# Fitting a helical minibinder to a Uma2 family endonuclease

A binder for this site on a Deinococcus Uma2 family endonuclease must cover nonpolar side chains from helices, strands and loops while accommodating the charged and hydrogen-bonding groups beside them. Burying hydrocarbon is generally favorable, but burying a polar group without a partner is costly.

Target sequence: MPPTLHGPISKAEYLQTELESEFRREYVGGFWYGLHGESGQEDGTSRAHAEIAGNVLFLLHGLSRSLGYDIFISQFKLHLPASNCFFYPDVAVYSTDPAEEYYGTEPCFLAEIISERSREIDHLVKYPAYTSIPSLQTYLIAEQTERRVYAYSREGKEWVLTEYVGHGEIALPCLNTVITLDEIYDGVLSPQS

Starting binder, 63 residues: MTLEEAKKEFFEFMEENPGVRFPMSLALMIVEGNLKAGAITEEEMIKHLKRFMDYARKRLEKQ

Folding the sequences together gives this model.
Amino acid sequence: MPPTLHGPISKAEYLQTELESEFRREYVGGFWYGLHGESGQEDGTSRAHAEIAGNVLFLLHGLSRSLGYDIFISQFKLHLPASNCFFYPDVAVYSTDPAEEYYGTEPCFLAEIISERSREIDHLVKYPAYTSIPSLQTYLIAEQTERRVYAYSREGKEWVLTEYVGHGEIALPCLNTVITLDEIYDGVLSPQS
Amino acid sequence: MTLEEAKKEFFEFMEENPGVRFPMSLALMIVEGNLKAGAITEEEMIKHLKRFMDYARKRLEKQ
Repeated sequence: MPPTLHGPISKAEYLQTELESEFRREYVGGFWYGLHGESGQEDGTSRAHAEIAGNVLFLLHGLSRSLGYDIFISQFKLHLPASNCFFYPDVAVYSTDPAEEYYGTEPCFLAEIISERSREIDHLVKYPAYTSIPSLQTYLIAEQTERRVYAYSREGKEWVLTEYVGHGEIALPCLNTVITLDEIYDGVLSPQS
Repeated sequence: MTLEEAKKEFFEFMEENPGVRFPMSLALMIVEGNLKAGAITEEEMIKHLKRFMDYARKRLEKQ
């Protein structure tokens, strides 16, 4: 079932009311929807989702800190001025210090862990939004019910999709490192699944 | 194909497939905003619109 779309409201109104909201909202071109639903009884973050996001954070945290980069999970907004959007990516890495207290604009790495509720958003809505960010080098979309990762990598002015199933090594240029599906799904989905 | 032709096809697709209208409408708003801001070209927008329809077709086939 698709989320309910609300609005329109201005960017300023979104930011003001988001400070007071009981749930997180994503914002696209004047309209918003609840990130994990609009009540505590709707689609929230599953155990698998939380564990996979935690694995990615664990893999990248030490390296990000050693490089002087910032890494955030789920609670820090990403603003895209050109498309007038605000999103809460599951994992975001910034190689430059975000200028604003409540959002960043220039990530170099983004990851989303798919739920059934978010599937079309992650593939249809966030892909064109994120790939328009000049600083972004990699956008990962990870399944939580099977060992599958969609890796969009910047190659010049183009974006190349590599789909990893079961196993794989994913280069992360902005962090000059490689992470694997075994690491991403560690303790969540066994390699034979 | 021209941008106008791609947009016409995209709108017709949404009308014919109301189950994907929500995400496709958001995707359209994003690429229109990016085009107006100069973040993407018309050629890039056309590619995006085709990608959106291709993705939606694959999802509808799995239902």

The structures and effects described here come from computational prediction, not measurement, and real binding may differ.

The binder meets the target with its second and third helices. Each variant is made from the best design so far and compared with it, and every substitution is in the binder.

## The second helix and its neighbors

What Met29Gln, Ala39Gly and Arg51Tyr produce together is weaker predicted binding. Gln29 gives up methionine's contact with target Phe31 for a backbone hydrogen bond to target Gly29, while Gly39 loses a marginal contact. Tyr51 keeps arginine's interactions with target Tyr127 and Tyr152 but not its hydrogen bond to the His123 backbone. Binder Asn34 also loses its bond to target Ser132, so the cost has several possible sources.

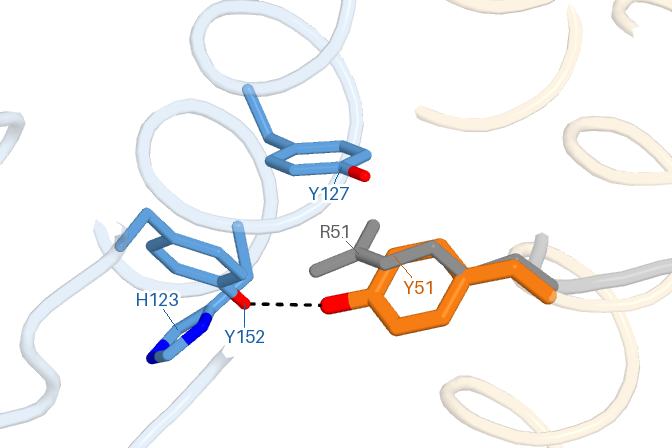
Arg51Tyr beside target His123, Tyr127 and Tyr152, with the old side chain gray, the new one orange and target residues blue. In every panel, a dashed line is a polar contact in that particular model; the text follows the consensus of the predictions, so the two can differ.

Phe22His, Ala27Arg and Gly33Leu are evaluated together, and the computed call is strongly unfavorable. The model cannot place this binder reliably. Phe22 had covered target Pro2, Pro3 and Leu5, and Ala27 had grazed Leu124 and Val125. Arginine may bring too much charge and length to that nonpolar surface, though its effect is not isolated.

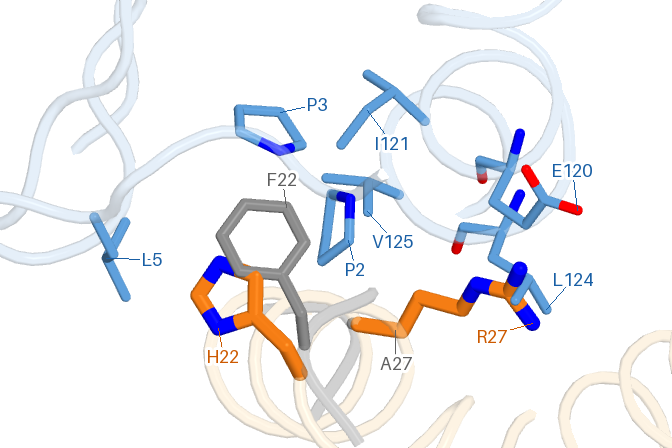
Phe22His and Ala27Arg, overlaid on the earlier design's pose, near target Pro2, Pro3, Leu5, Leu124 and Val125.

For Gly33Val, Phe52Ile and Arg59Gln, the predicted binding verdict is worsened. Val33 rests against target Ser83, but Ile52 keeps only Leu124 of phenylalanine's partners, losing Pro128. Neutral Gln59 cannot form arginine's salt bridges with target Glu116 and Glu120. Binder Ile30 also slips from Ser83 and Pro128.

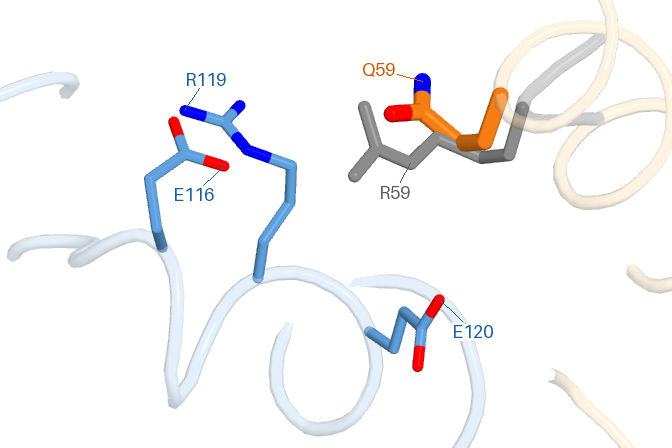
Arg59Gln with target Glu116, Arg119 and Glu120.

With Ala37Trp installed, the design is expected to be an inferior binder. Near the end of the second helix, tryptophan contacts target Ala82 just as alanine did. The large ring finds no additional partner, although the contacts alone do not explain the decline.

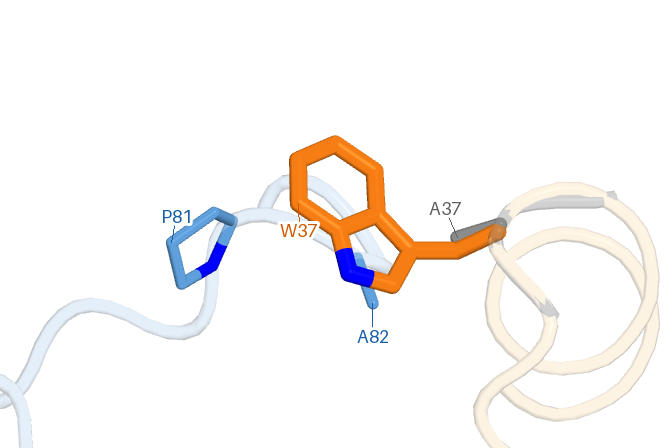
Ala37Trp beside target Pro81 and Ala82.

Ala27Leu, Met29Pro and Val31Pro produce much weaker predicted binding. Leu27 only brushes target Leu124, Pro29 loses the contact with target Phe31, and Pro31 has no stable partner. Proline lacks the amide hydrogen needed within a helix, so distortion is plausible. Consistent with this, binder Pro23 leaves target Glu120 and Leu124, and Leu26 leaves Val125.

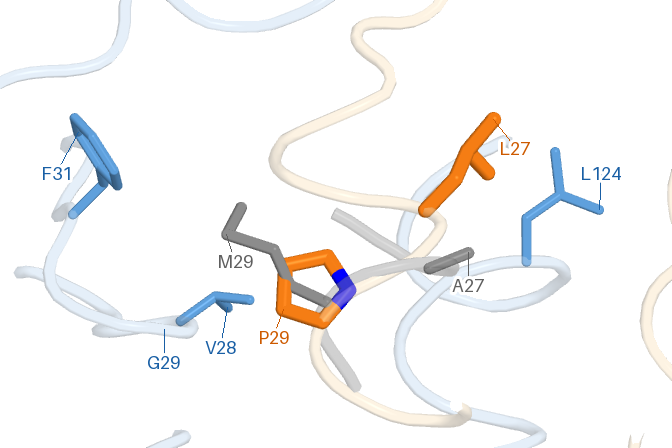
Met29Pro and Ala27Leu with target Val28, Gly29, Phe31 and Leu124.

On Pro23Val, Ile30Leu and Arg59Gln, the computed call is strongly unfavorable, and no dependable complex emerges. Binder Ile30 had nestled among target Val28, Ser83, Cys85, Val125, Pro128 and Ala129. Leucine has the same volume but branches farther from the backbone, so it may fit poorly. The changes to Pro23, beside target Glu120 and Leu124, and to salt-bridging Arg59 could matter as well.

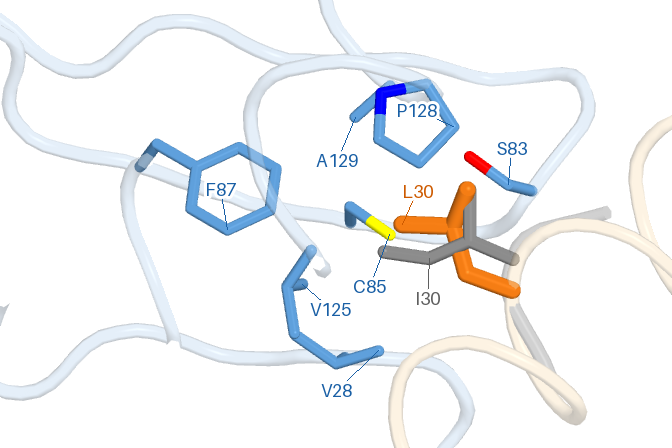
Ile30Leu among target Val28, Ser83, Cys85, Phe87, Val125, Pro128 and Ala129.

The modelled verdict for Asn34Thr is worsened binding. Asparagine had hydrogen-bonded to target Ser132, whereas threonine only skims Ala82, Ser83 and Ser132. Its shorter side chain apparently gives up that bond without supplying close packing in return.

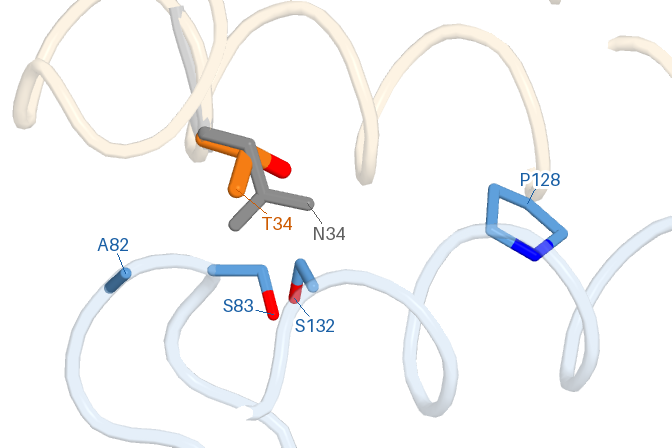
Asn34Thr near target Ala82, Ser83, Pro128 and Ser132.

With Ile30Phe, Ala37Met and Arg51Asp installed, the design is expected to be a far inferior binder. Its position on the target becomes uncertain. Phenylalanine may overfill the hollow that held Ile30, and short, acidic aspartate is unlikely to reproduce arginine's bonds to target His123 and Tyr152. Methionine also adds bulk beside target Ala82.

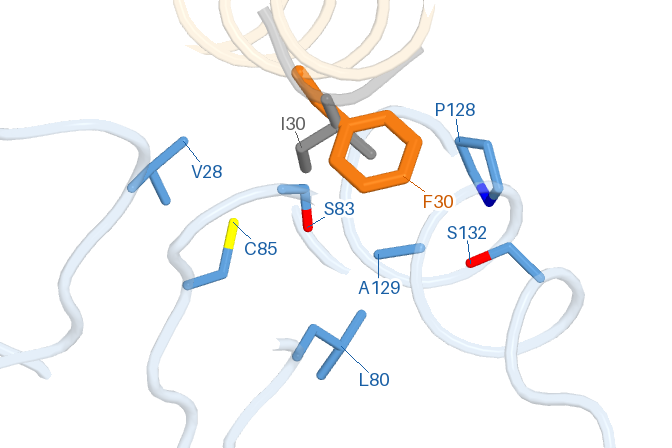
Ile30Phe among target Val28, Leu80, Ser83, Cys85, Pro128, Ala129 and Ser132.

## The third helix and adjoining contacts

What Lys47Glu produces is essentially unaltered predicted binding. Lysine had only a glancing contact with target Glu158, and glutamate has no lasting one. Charge probably matters little this far out on the rim.

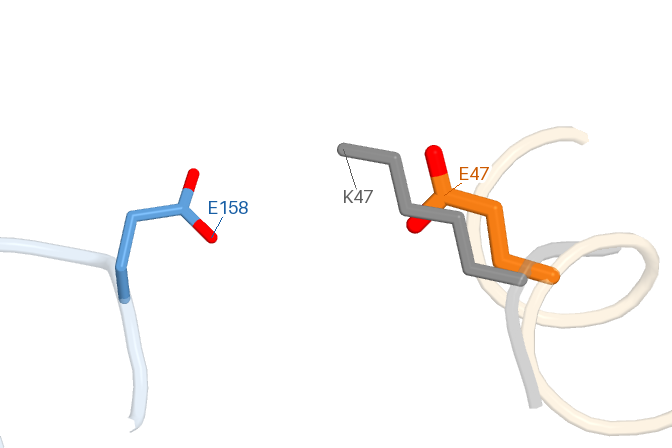
Lys47Glu near target Glu158.

Ala37Arg, Tyr55Arg and Arg59Gly receive a strongly unfavorable computed call. Arg37 still touches target Ala82. Arg55 retains tyrosine's contacts with target His123 and Leu124 and adds a hydrogen bond to His123, but places positive charge near Arg119. Arg59 had also lain near that charge, offset by salt bridges to Glu116 and Glu120. Glycine removes those bridges, so the repulsion may now go uncompensated.

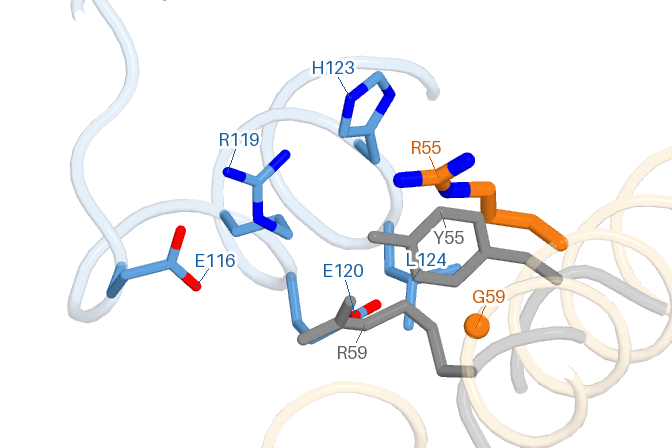
Tyr55Arg and Arg59Gly with target Glu116, Arg119, Glu120, His123 and Leu124.

For Phe22His, Arg51Lys and Phe52Thr, the predicted binding verdict is steady. His22 retains target Leu5 but loses Pro2 and Pro3, and binder Pro23 picks up Pro2. Lys51 lies against target Tyr127 and Tyr152 without arginine's hydrogen bonds, while Thr52 keeps Leu124 and loses Pro128. These positions appear to have some latitude, so the earlier declines cannot simply be blamed on changing them.

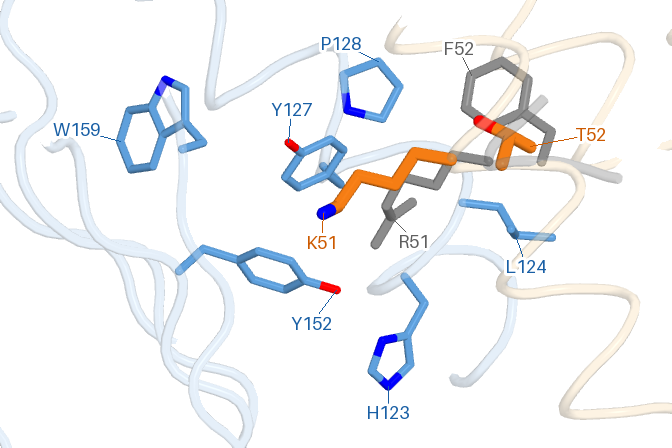
Arg51Lys and Phe52Thr with target His123, Leu124, Tyr127, Pro128, Tyr152 and Trp159.

With Leu26Phe, Ala27Arg and Tyr55Glu installed, the design is expected to bind far less well. No trustworthy arrangement is found. Leu26 had fitted among target Leu5, Val28, Tyr33 and Val125, where a rigid ring may be too large. The other substitutions both bring charge close to nonpolar target Leu124.

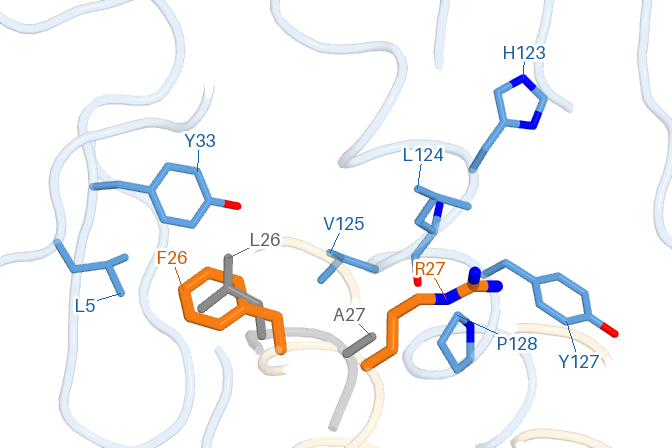
Leu26Phe and Ala27Arg with target Leu5, Tyr33, His123, Leu124, Val125, Tyr127 and Pro128.

His48Tyr, Arg51Ala and Arg59Met produce weaker predicted binding. Tyr48 preserves contact with target Tyr127 and Pro128 and adds a hydrogen bond to Thr131. However, Ala51 no longer reaches the target, and Met59 lies against Arg119 and Glu120 without forming salt bridges. The new bond seemingly cannot repay these losses.

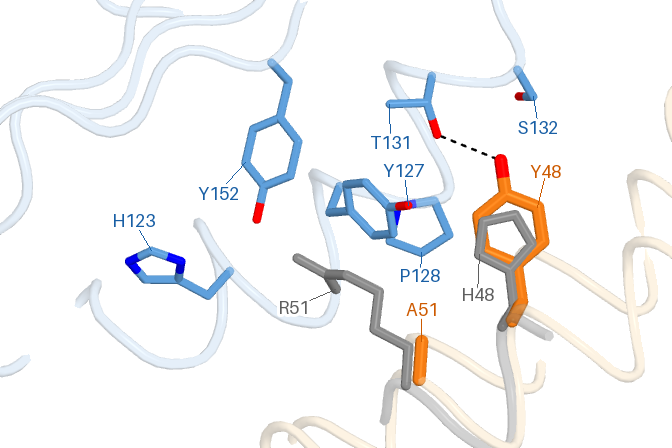
His48Tyr and Arg51Ala with target His123, Tyr127, Pro128, Thr131, Ser132 and Tyr152.

## Around the nonpolar center

The computed call on Gly33Tyr is neutral. Glycine had scarcely met target Ala82 and Ser83, whereas the ring spreads over Gly29, Ser83 and Asn84. Meanwhile binder Leu26 loses target Tyr33, and Ile30 loses Ser83. Gains at the edge may be offset by looser packing at the center.

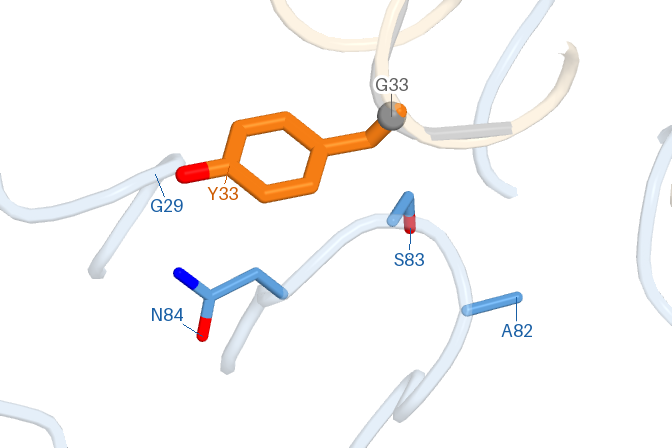
Gly33Tyr with target Gly29, Ala82, Ser83 and Asn84.

For Pro23Val, Leu26Val and Arg51Lys, the predicted binding verdict is greatly worsened. Val23 keeps proline's partners, target Glu120 and Leu124, but the shorter Val26 no longer reaches target Tyr33. Lys51 makes only faint contact with target Tyr127 and Tyr152. Since lysine was tolerated in another combination, suspicion falls on the valines: one may underfill its pocket, and the other replaces a rigid proline near the start of the helix.

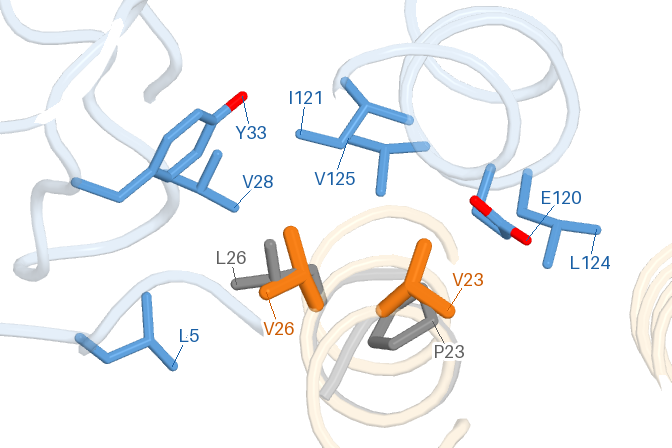
Leu26Val and Pro23Val with target Leu5, Val28, Tyr33, Glu120, Ile121, Leu124 and Val125.

With Ala27His installed, the design is expected to be a superior binder. Alanine had hardly reached target Leu124 and Val125, while histidine settles against Pro128. A flat, largely uncharged ring suits a proline surface, which may outweigh the loss of binder Pro23's contact with Leu124 and Phe52's with Pro128. This variant becomes the best design so far.

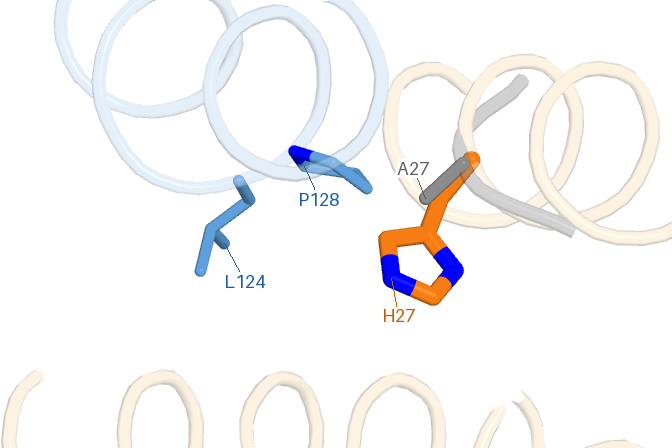
Ala27His beside target Leu124 and Pro128.

## The first helix and the Ser83 edge

What Phe11Leu produces in this background is practically unaltered predicted binding. Position 11 lies in the first helix, where neither side chain holds a contact with the target. The substitution is not carried forward.

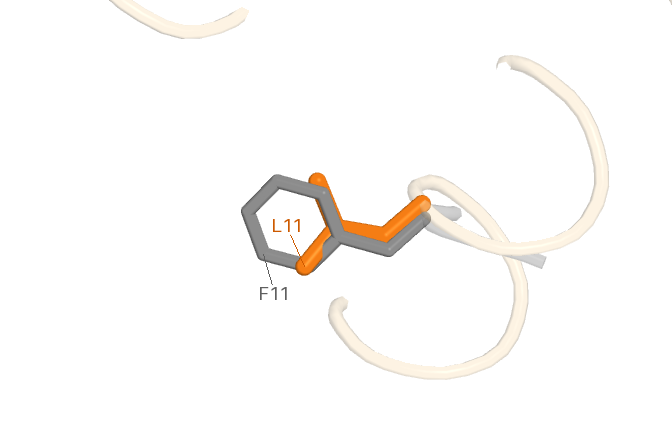
Phe11Leu, with no target residue close enough to be drawn.

Gly33Asn, Asn34Leu and Ala56Val are evaluated together, and the computed call is favorable. In the His27 design, Asn34 had hydrogen-bonded to target Ser132 and the Ser83 backbone. Asn33 now supplies the backbone bond, while Leu34 covers Ala82, Ser83, Pro128 and Ser132. Val56 just reaches target Leu124, which alanine did not. Unlike threonine, leucine seems long enough to replace hydrogen bonding with packing, though no substitution here can be credited alone. All three are kept.

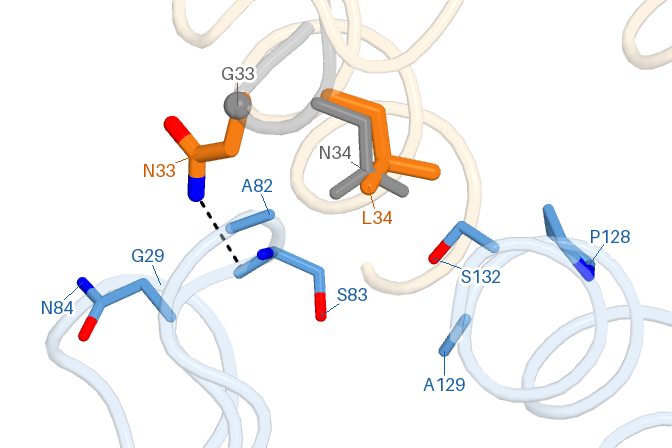
Asn34Leu and Gly33Asn with target Gly29, Ala82, Ser83, Asn84, Pro128, Ala129 and Ser132.

## What the target asks of a binder

The best design overall carries Ala27His, Gly33Asn, Asn34Leu and Ala56Val. Its interface is modelled with confidence, and its predicted binding is far better than that of the starting design.

Final sequence: MTLEEAKKEFFEFMEENPGVRFPMSLHLMIVENLLKAGAITEEEMIKHLKRFMDYVRKRLEKQ

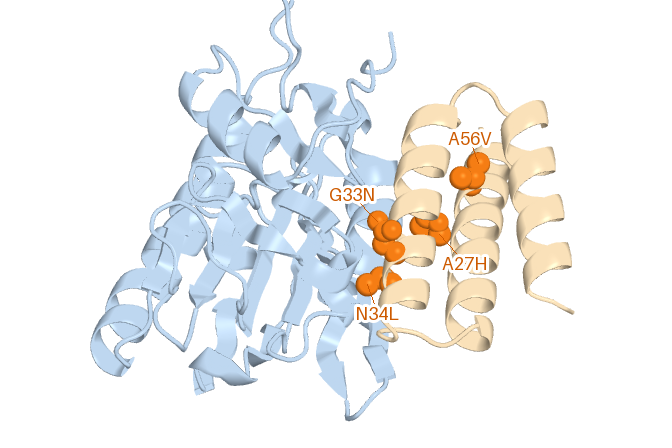
The final complex, with the target pale blue, the binder pale orange and the side chains that differ from the start as orange spheres.

The predictions favor a closely fitted aliphatic center. Binder Leu26 and Ile30 cover the surface around target Val28 and Val125, with Pro23 near the start of their helix. Every variant altering these positions fares much worse, although each contains other substitutions.

Beside that center, they favor histidine at binder position 27 against target Pro128, the only gain traced to a single substitution. At the Ser83 edge, they favor a backbone-bonding asparagine at 33 combined with leucine at 34, while alanine suffices at 37.

On the third helix, they favor keeping Tyr55 over target His123 and Leu124, and Arg59 paired with target Glu116. Position 51 appears to need a long side chain reaching target Tyr127 and Tyr152, preferably arginine. Binder positions 11 and 47, and apparently 22 and 52, are more forgiving.

Best avoided, on these predictions, are threonine at 34, tryptophan at 37 and, on the evidence of combined substitutions, arginine at 27, prolines in the middle of the second helix, and reshaping the side chains at 26 and 30.